# A nanobody against a Sordariaceae cupin domain

The nanobody covered a mostly β-stranded surface of a cupin 2 conserved barrel domain-containing protein from Sordariaceae. This surface comprised an exposed strand edge, a neighbouring patch of aliphatic side chains and a loop bearing an aspartate. All structures and outcomes described here were predicted by computation, and none was measured in the laboratory.

Target sequence: MNLNLCTPGNAPSGYAHSASWFQQRVGQVIPIGTNGSTLQVLNLQNTATATPLANDCQDLSVIVFEGTVEVILQDVPVFTLSRGGHWAVGVGKECKVRNPHKRSKAILYVVGTLVRGTAE

Starting nanobody: QVQLVESGGGSVQAGGSLRLSCVASGDTFSIKTVGWFRQAPGKEREGVAALLVRSGRAYYADSVKGRFTVSLDNAKNTVYLQMNSLKPEDTALYYCAAGQAWWILLNNEETYAYWGQGTQVTVSA

Predicted complex (target, then binder):
Amino acid sequence: MNLNLCTPGNAPSGYAHSASWFQQRVGQVIPIGTNGSTLQVLNLQNTATATPLANDCQDLSVIVFEGTVEVILQDVPVFTLSRGGHWAVGVGKECKVRNPHKRSKAILYVVGTLVRGTAE
Amino acid sequence: QVQLVESGGGSVQAGGSLRLSCVASGDTFSIKTVGWFRQAPGKEREGVAALLVRSGRAYYADSVKGRFTVSLDNAKNTVYLQMNSLKPEDTALYYCAAGQAWWILLNNEETYAYWGQGTQVTVSA
């Protein structure tokens, strides 16, 4: 399994992609740049309790594309975010996330960029 | 192209222990996260434990914290789930899963690209 330093992915040539293109590829890790940047589209179902979101090697920007989520950062008060809201999860950081609405999913765009460091 | 094979399931009395194993083969250097899921009869599959491979950090569902431990033997490409103080409610088919992203969301199956066949754990009163 991968124990090496965080390495850039092999991204193909970048093209513009529509929202529907990404929504057909939910769960896939998609290169979105020349080095190390990725996008993953996720459906977040309702849960009774917040679930850990934990990150090893990337600076994450998480964008609410649809629905509403609650975000908990290290015992700080819950942040409620809806469409267009976003938060960050830095390298080696974590948070907890919950979709509080039983009747609808939330759709998240998770954008990750490898943090510059010794590449080796 | 990653293959995952679970083993170590079986029957045990409440209060007992089991250790599950998950052996990864194929393109194992692409694996950045591993997870354990379980599905009891008539219920949805739920995330139980997850491990970030590079840092070794582990996360657990509240229902198993303090009882279950996930670990990695990278030399053997094997992930373990040590299950202690087992309860009848832990009875389920247990699945190993592996992901290619540098991050996890514990109870989200969409973050894992590869899945094992499952191994049955049965805990009797």

Both chains are numbered sequentially, without an antibody numbering scheme. Initially, CDR3 ran along the target's Pro52–Asp56 stretch, pairing backbone to backbone, while CDR2 lay near target Asp56. Each candidate was compared with the parent sequence, the best design up to that point.

## Candidate 1: L52H/L106F/N108Y/E110M

With L52H/L106F/N108Y/E110M, the modelled interface deteriorated sharply. In the parent, Leu52 had touched target Ala54 and Asp56, Leu106 had paired with target Pro52, and Asn108 and Glu110 had hydrogen-bonded to target Asn43. No reliable binding mode emerged, so no single replacement could be blamed.

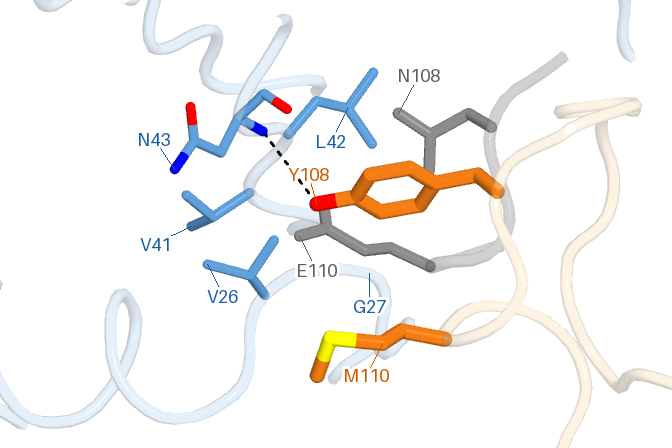
E110M and N108Y near target Val26, Leu42 and Asn43, with old side chains gray, new ones orange and target residues blue. Dashes in these pictures mark polar contacts in a single prediction; only those that persist from model to model count as bonds in the text.

## Candidate 2: L52R/V53F/W102L/L106Y

L52R/V53F/W102L/L106Y made the modelled interface much worse. The replacements put a charge at CDR2 position 52, enlarged the valine beside target Met1, removed the indole lying against target Cys6, Cys57 and Gln58, and placed a ring by target Pro52. The complex was too uncertain for new contacts to be read.

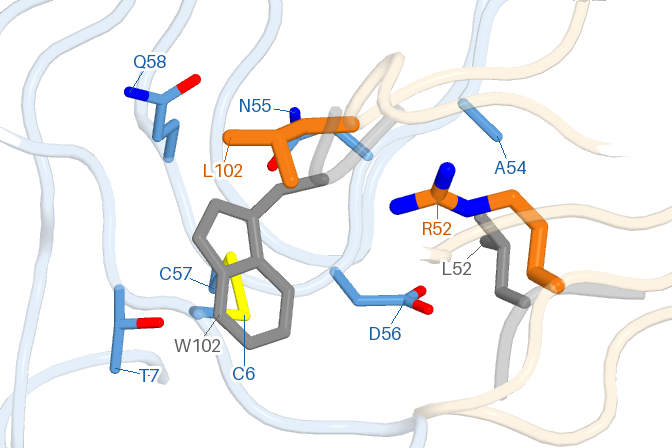
W102L and L52R beside target Cys6 and Ala54–Gln58.

## Candidate 3: I104L

I104L improved the modelled interface and was carried forward. Like isoleucine, this CDR3 leucine rested on target Ala54 and shared a backbone hydrogen bond with it. Further along, binder Asn107 gained a backbone hydrogen bond to target Thr51. Moving the side-chain branch away from the backbone may have let the loop settle better along the strand.

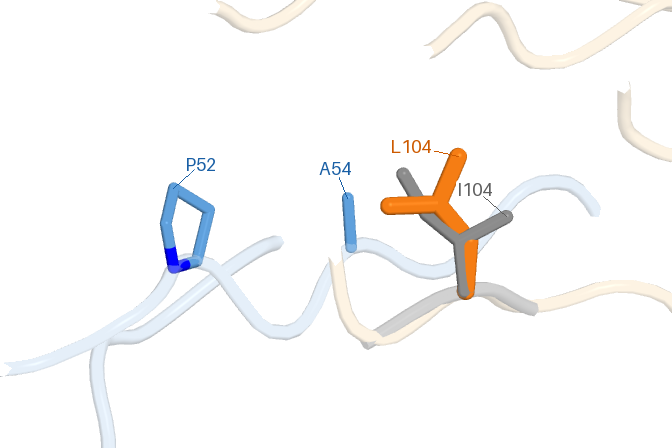
I104L beside target Pro52 and Ala54.

## Candidate 4: R57K/W102Y/L104W/L105H

The modelled interface deteriorated severely under R57K/W102Y/L104W/L105H. Binder Arg57 had formed a salt bridge with target Glu94 and hydrogen bonds to the Asn55 and Gly92 backbone, while Trp102, Leu104 and Leu105 had lined the target from Thr51 to Gln58. Larger or more polar groups may have disturbed that packing, but the model gave no dependable placement to examine.

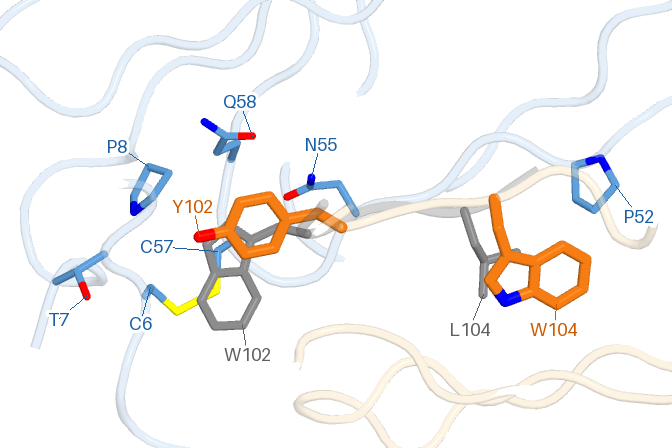
W102Y and L104W near target Cys6, Pro52, Asn55 and Gln58.

## Candidate 5: S55A

S55A left the modelled interface essentially unchanged, and the parent was kept. The CDR2 serine had hydrogen-bonded to target Asp56 through both side chain and backbone, whereas alanine only grazed it. Binder Arg54 exchanged its own backbone hydrogen bond to Asp56 for a salt bridge, perhaps compensating.

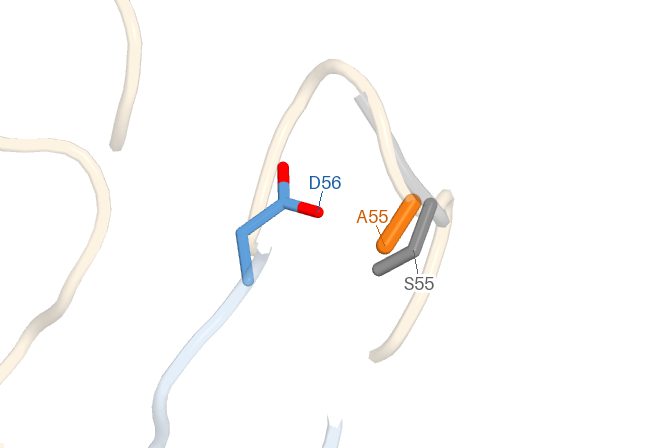
S55A next to target Asp56.

## Candidate 6: R57K/W102N/L104I/E110D

For R57K/W102N/L104I/E110D, the modelled interface deteriorated. Lys57 lost arginine's salt bridge and hydrogen bonds, scarcely reaching target Gly92. Asn102 kept the backbone pairing with target Asp56, and Asp110 still bonded to the target's Asn43 backbone. With isoleucine back at 104, binder Asn107 lost its bond to target Thr51. That reversal and the shorter reach of lysine were both plausible causes.

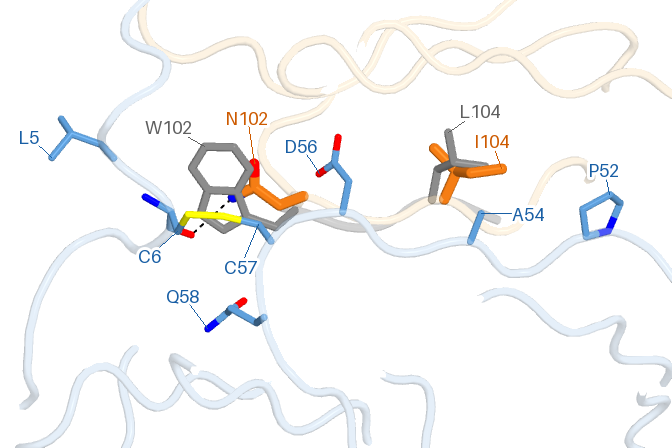
W102N and L104I along target Cys6, Pro52, Ala54 and Asp56–Gln58.

## Candidate 7: L52F/W102N/W103F/E110D

L52F/W102N/W103F/E110D improved the modelled interface and became the parent sequence. Phe52 added target Asn55 to leucine's contacts with Ala54 and Asp56. Asn102 gave up tryptophan's packing on target Leu5 and Cys6 but hydrogen-bonded to Gln58. Phe103 lost the indole's hydrogen bond to target Gln40 and its contact with Asn55, yet still lay against Gln40, Leu42, Leu53, Leu60 and Val110, a largely nonpolar pocket suited to a phenyl ring.

Asp110 picked up target Leu42 while keeping only the bond to the backbone of Asn43. Binder Arg54 formed a salt bridge with target Asp56 as Ser55 let go of it. The gain could not be assigned to any one replacement.

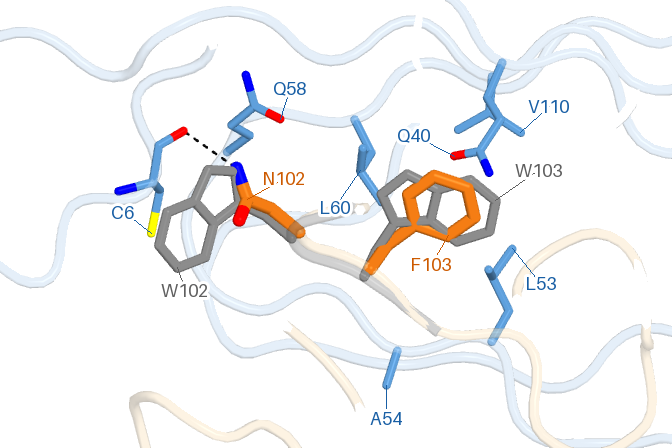
W103F and W102N among target Gln40, Leu53, Gln58, Leu60 and Val110.

## Candidate 8: N102Y

The modelled interface held about level with N102Y, which was not adopted. Tyrosine traded the hydrogen bond to target Gln58 for bonds to the Leu5 and Thr7 backbone and packing on Cys6, while binder Phe103 lost contact with target Leu53. Backbone pairing with target Asp56 persisted, and may have mattered more than the side chain here.

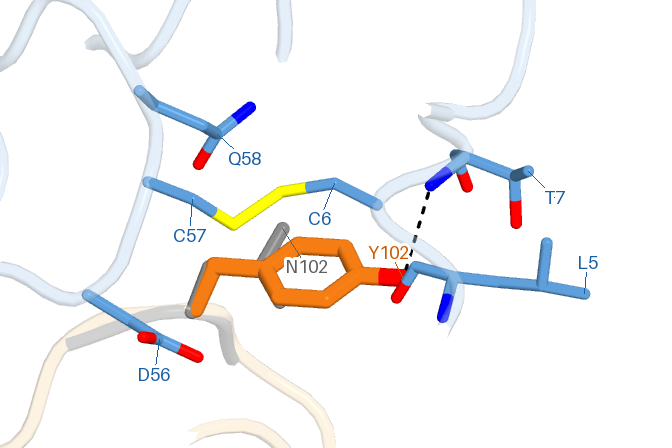
N102Y between target Leu5–Thr7 and Asp56–Gln58.

## Candidate 9: F103V

F103V caused a large deterioration of the modelled interface. Valine reached only target Asn55 and Leu60, abandoning Gln40, Leu42, Leu53 and Val110. The flanking binder residues, Asn102 and Leu104, lost packing too. The small side chain probably left the pocket underfilled.

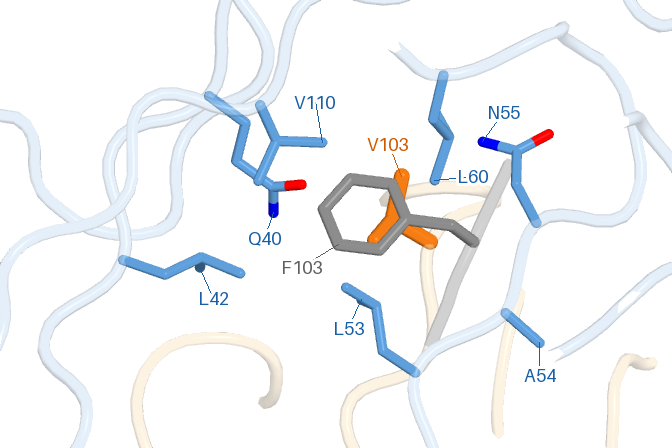
F103V facing target Gln40, Leu42, Leu53, Asn55, Leu60 and Val110.

## Candidate 10: L104I/L105K/N107H/N108R

After L104I/L105K/N107H/N108R, the modelled interface was far poorer, with no trustworthy docking. The original residues had contacted target Ala54, Leu53, Thr51 and Asn43. Lysine would be expected to sit badly where Leu105 had covered target Thr51 and Leu53, although its effect was not isolated.

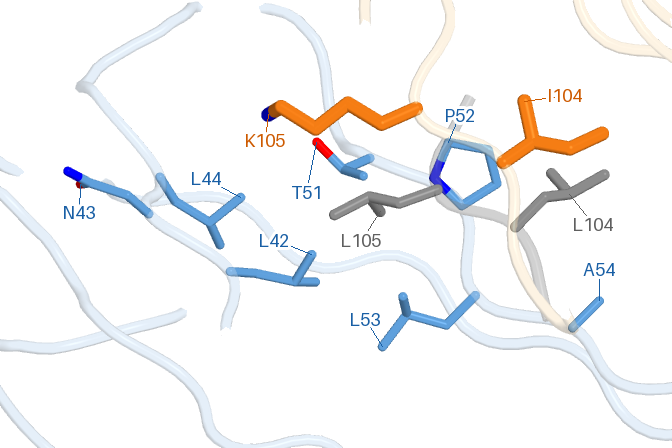
L105K and L104I near target Leu42–Leu44 and Thr51–Ala54.

## Candidate 11: F103L

The modelled interface deteriorated markedly with F103L. Leucine retained target Leu53, Leu60 and Val110 but missed Gln40 and Leu42, and binder Arg54 lost its salt bridge to target Asp56. Together with the valine result, this suggested that hydrophobicity was insufficient without the breadth of an aromatic ring.

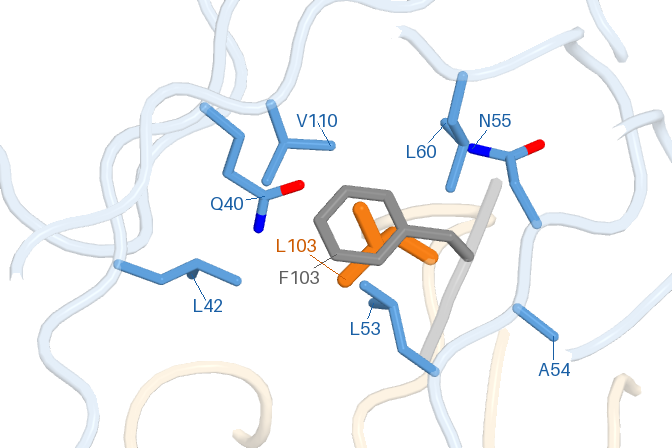
F103L amid target Gln40, Leu42, Leu53, Leu60 and Val110.

## Candidate 12: L104Y

L104Y worsened the modelled interface. Tyrosine kept leucine's packing and backbone hydrogen bond with target Ala54, and the binder even gained contacts with target Met1 and Asp56. The contacts did not account for the decline.

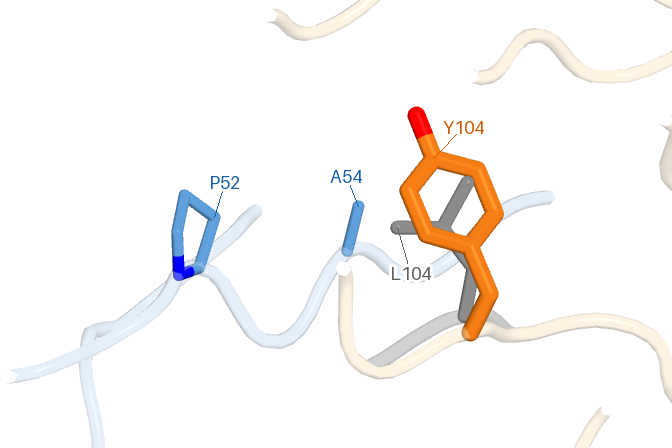
L104Y beside target Pro52 and Ala54.

## Candidate 13: F103W/L104Y/L106T/T111Y

F103W/L104Y/L106T/T111Y brought a steep deterioration, leaving no credible modelled interface. The replacements touched the pocket residue and the side chains over target Ala54, Pro52 and Leu42. Tryptophan had fitted at 103 in earlier parents, whereas Tyr104 had been unfavorable alone, but the individual contributions remained unresolved.

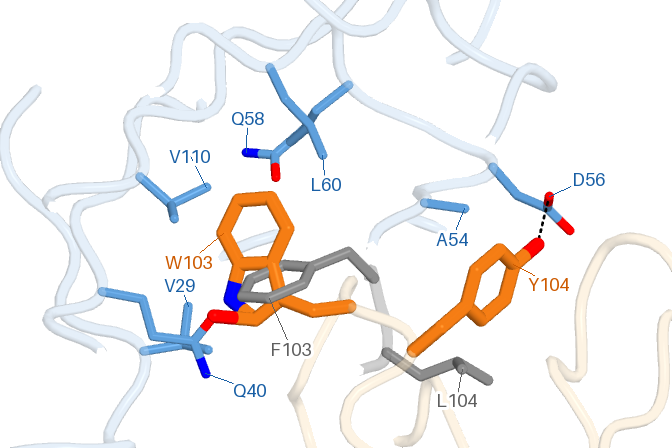
F103W and L104Y near target Gln40, Ala54, Leu60 and Val110.

## Candidate 14: R54Q/R57Y/F103L/N107Y

With R54Q/R57Y/F103L/N107Y, the modelled interface deteriorated greatly and the nanobody shifted on the target. Gln54 could not keep the salt bridge to target Asp56, and Tyr57 replaced a hydrogen bond to target Gly92 with packing on Val91 and Gly92. Leu103 left the pocket, and binder Asn102 lost its pairing with target Asp56. Tyr107 still bonded to target Thr51 and added Pro52. F103L, already damaging alone, probably contributed.

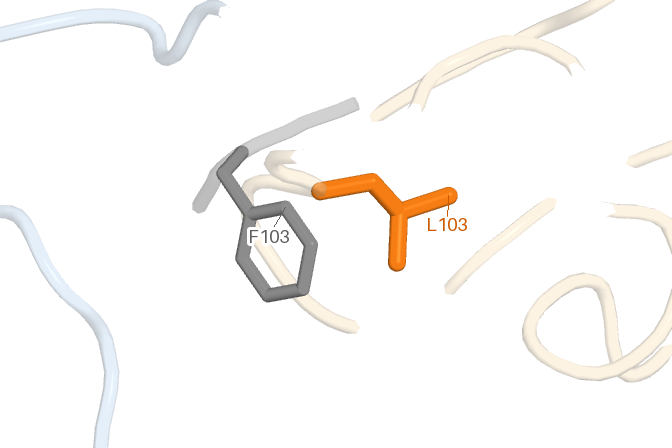
F103L, with the old binder superimposed on the new pose and no target residue near enough to draw.

## Candidate 15: F52W

F52W left the modelled interface substantially worse. Tryptophan stayed against target Asn55 and Asp56 but lost Ala54, while binder Asn102 lost its backbone bond to target Asp56 and its packing on Cys57. The larger ring may have crowded the place where CDR2 and CDR3 met the target.

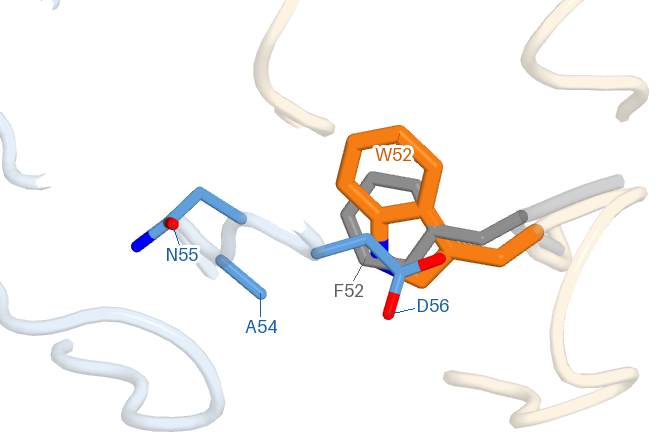
F52W against target Ala54, Asn55 and Asp56.

## The best design and what the target favors

Candidate 7 was the best design overall, carrying L52F/W102N/W103F/I104L/E110D relative to the start. Its modelled interface was greatly improved and predicted with confidence.

Final nanobody: QVQLVESGGGSVQAGGSLRLSCVASGDTFSIKTVGWFRQAPGKEREGVAALFVRSGRAYYADSVKGRFTVSLDNAKNTVYLQMNSLKPEDTALYYCAAGQANFLLLNNEDTYAYWGQGTQVTVSA

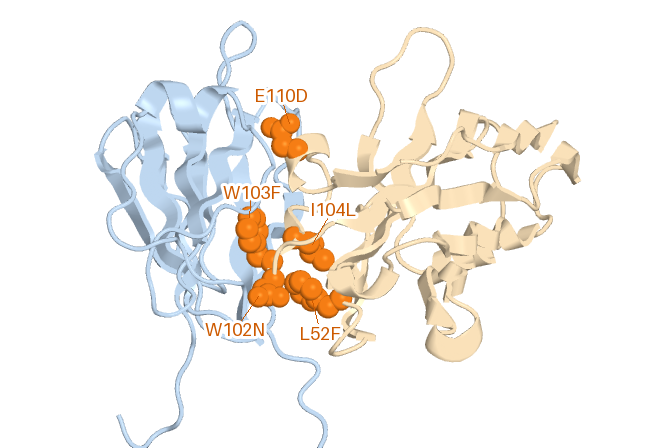
The final complex, with the target pale blue, the binder pale orange and side chains that differ from the start as orange spheres.

The predictions favored a CDR3 laid along the target's strand edge, with the backbones of binder residues 102, 104, 106 and 107 bonding to target Asp56, Ala54, Pro52 and Thr51, respectively. Position 103 needed an aromatic ring to span the pocket of target Gln40, Leu42, Leu53, Leu60 and Val110. Leucine was preferred at 104 over isoleucine or tyrosine, while 102 accepted asparagine or tyrosine. Leucines at 105 and 106 covered the strand, and Asn108 and Asp110 bonded to the target's Asn43 backbone, though none of these was varied alone.

In CDR2, the favored design placed phenylalanine at 52, with Arg54 facing target Asp56 and Arg57 reaching the target's Gly92 backbone; the Ser55 hydroxyl appeared dispensable. The clearest things to avoid, according to the predictions, were a smaller aliphatic residue at 103, tryptophan at 52 and tyrosine at 104.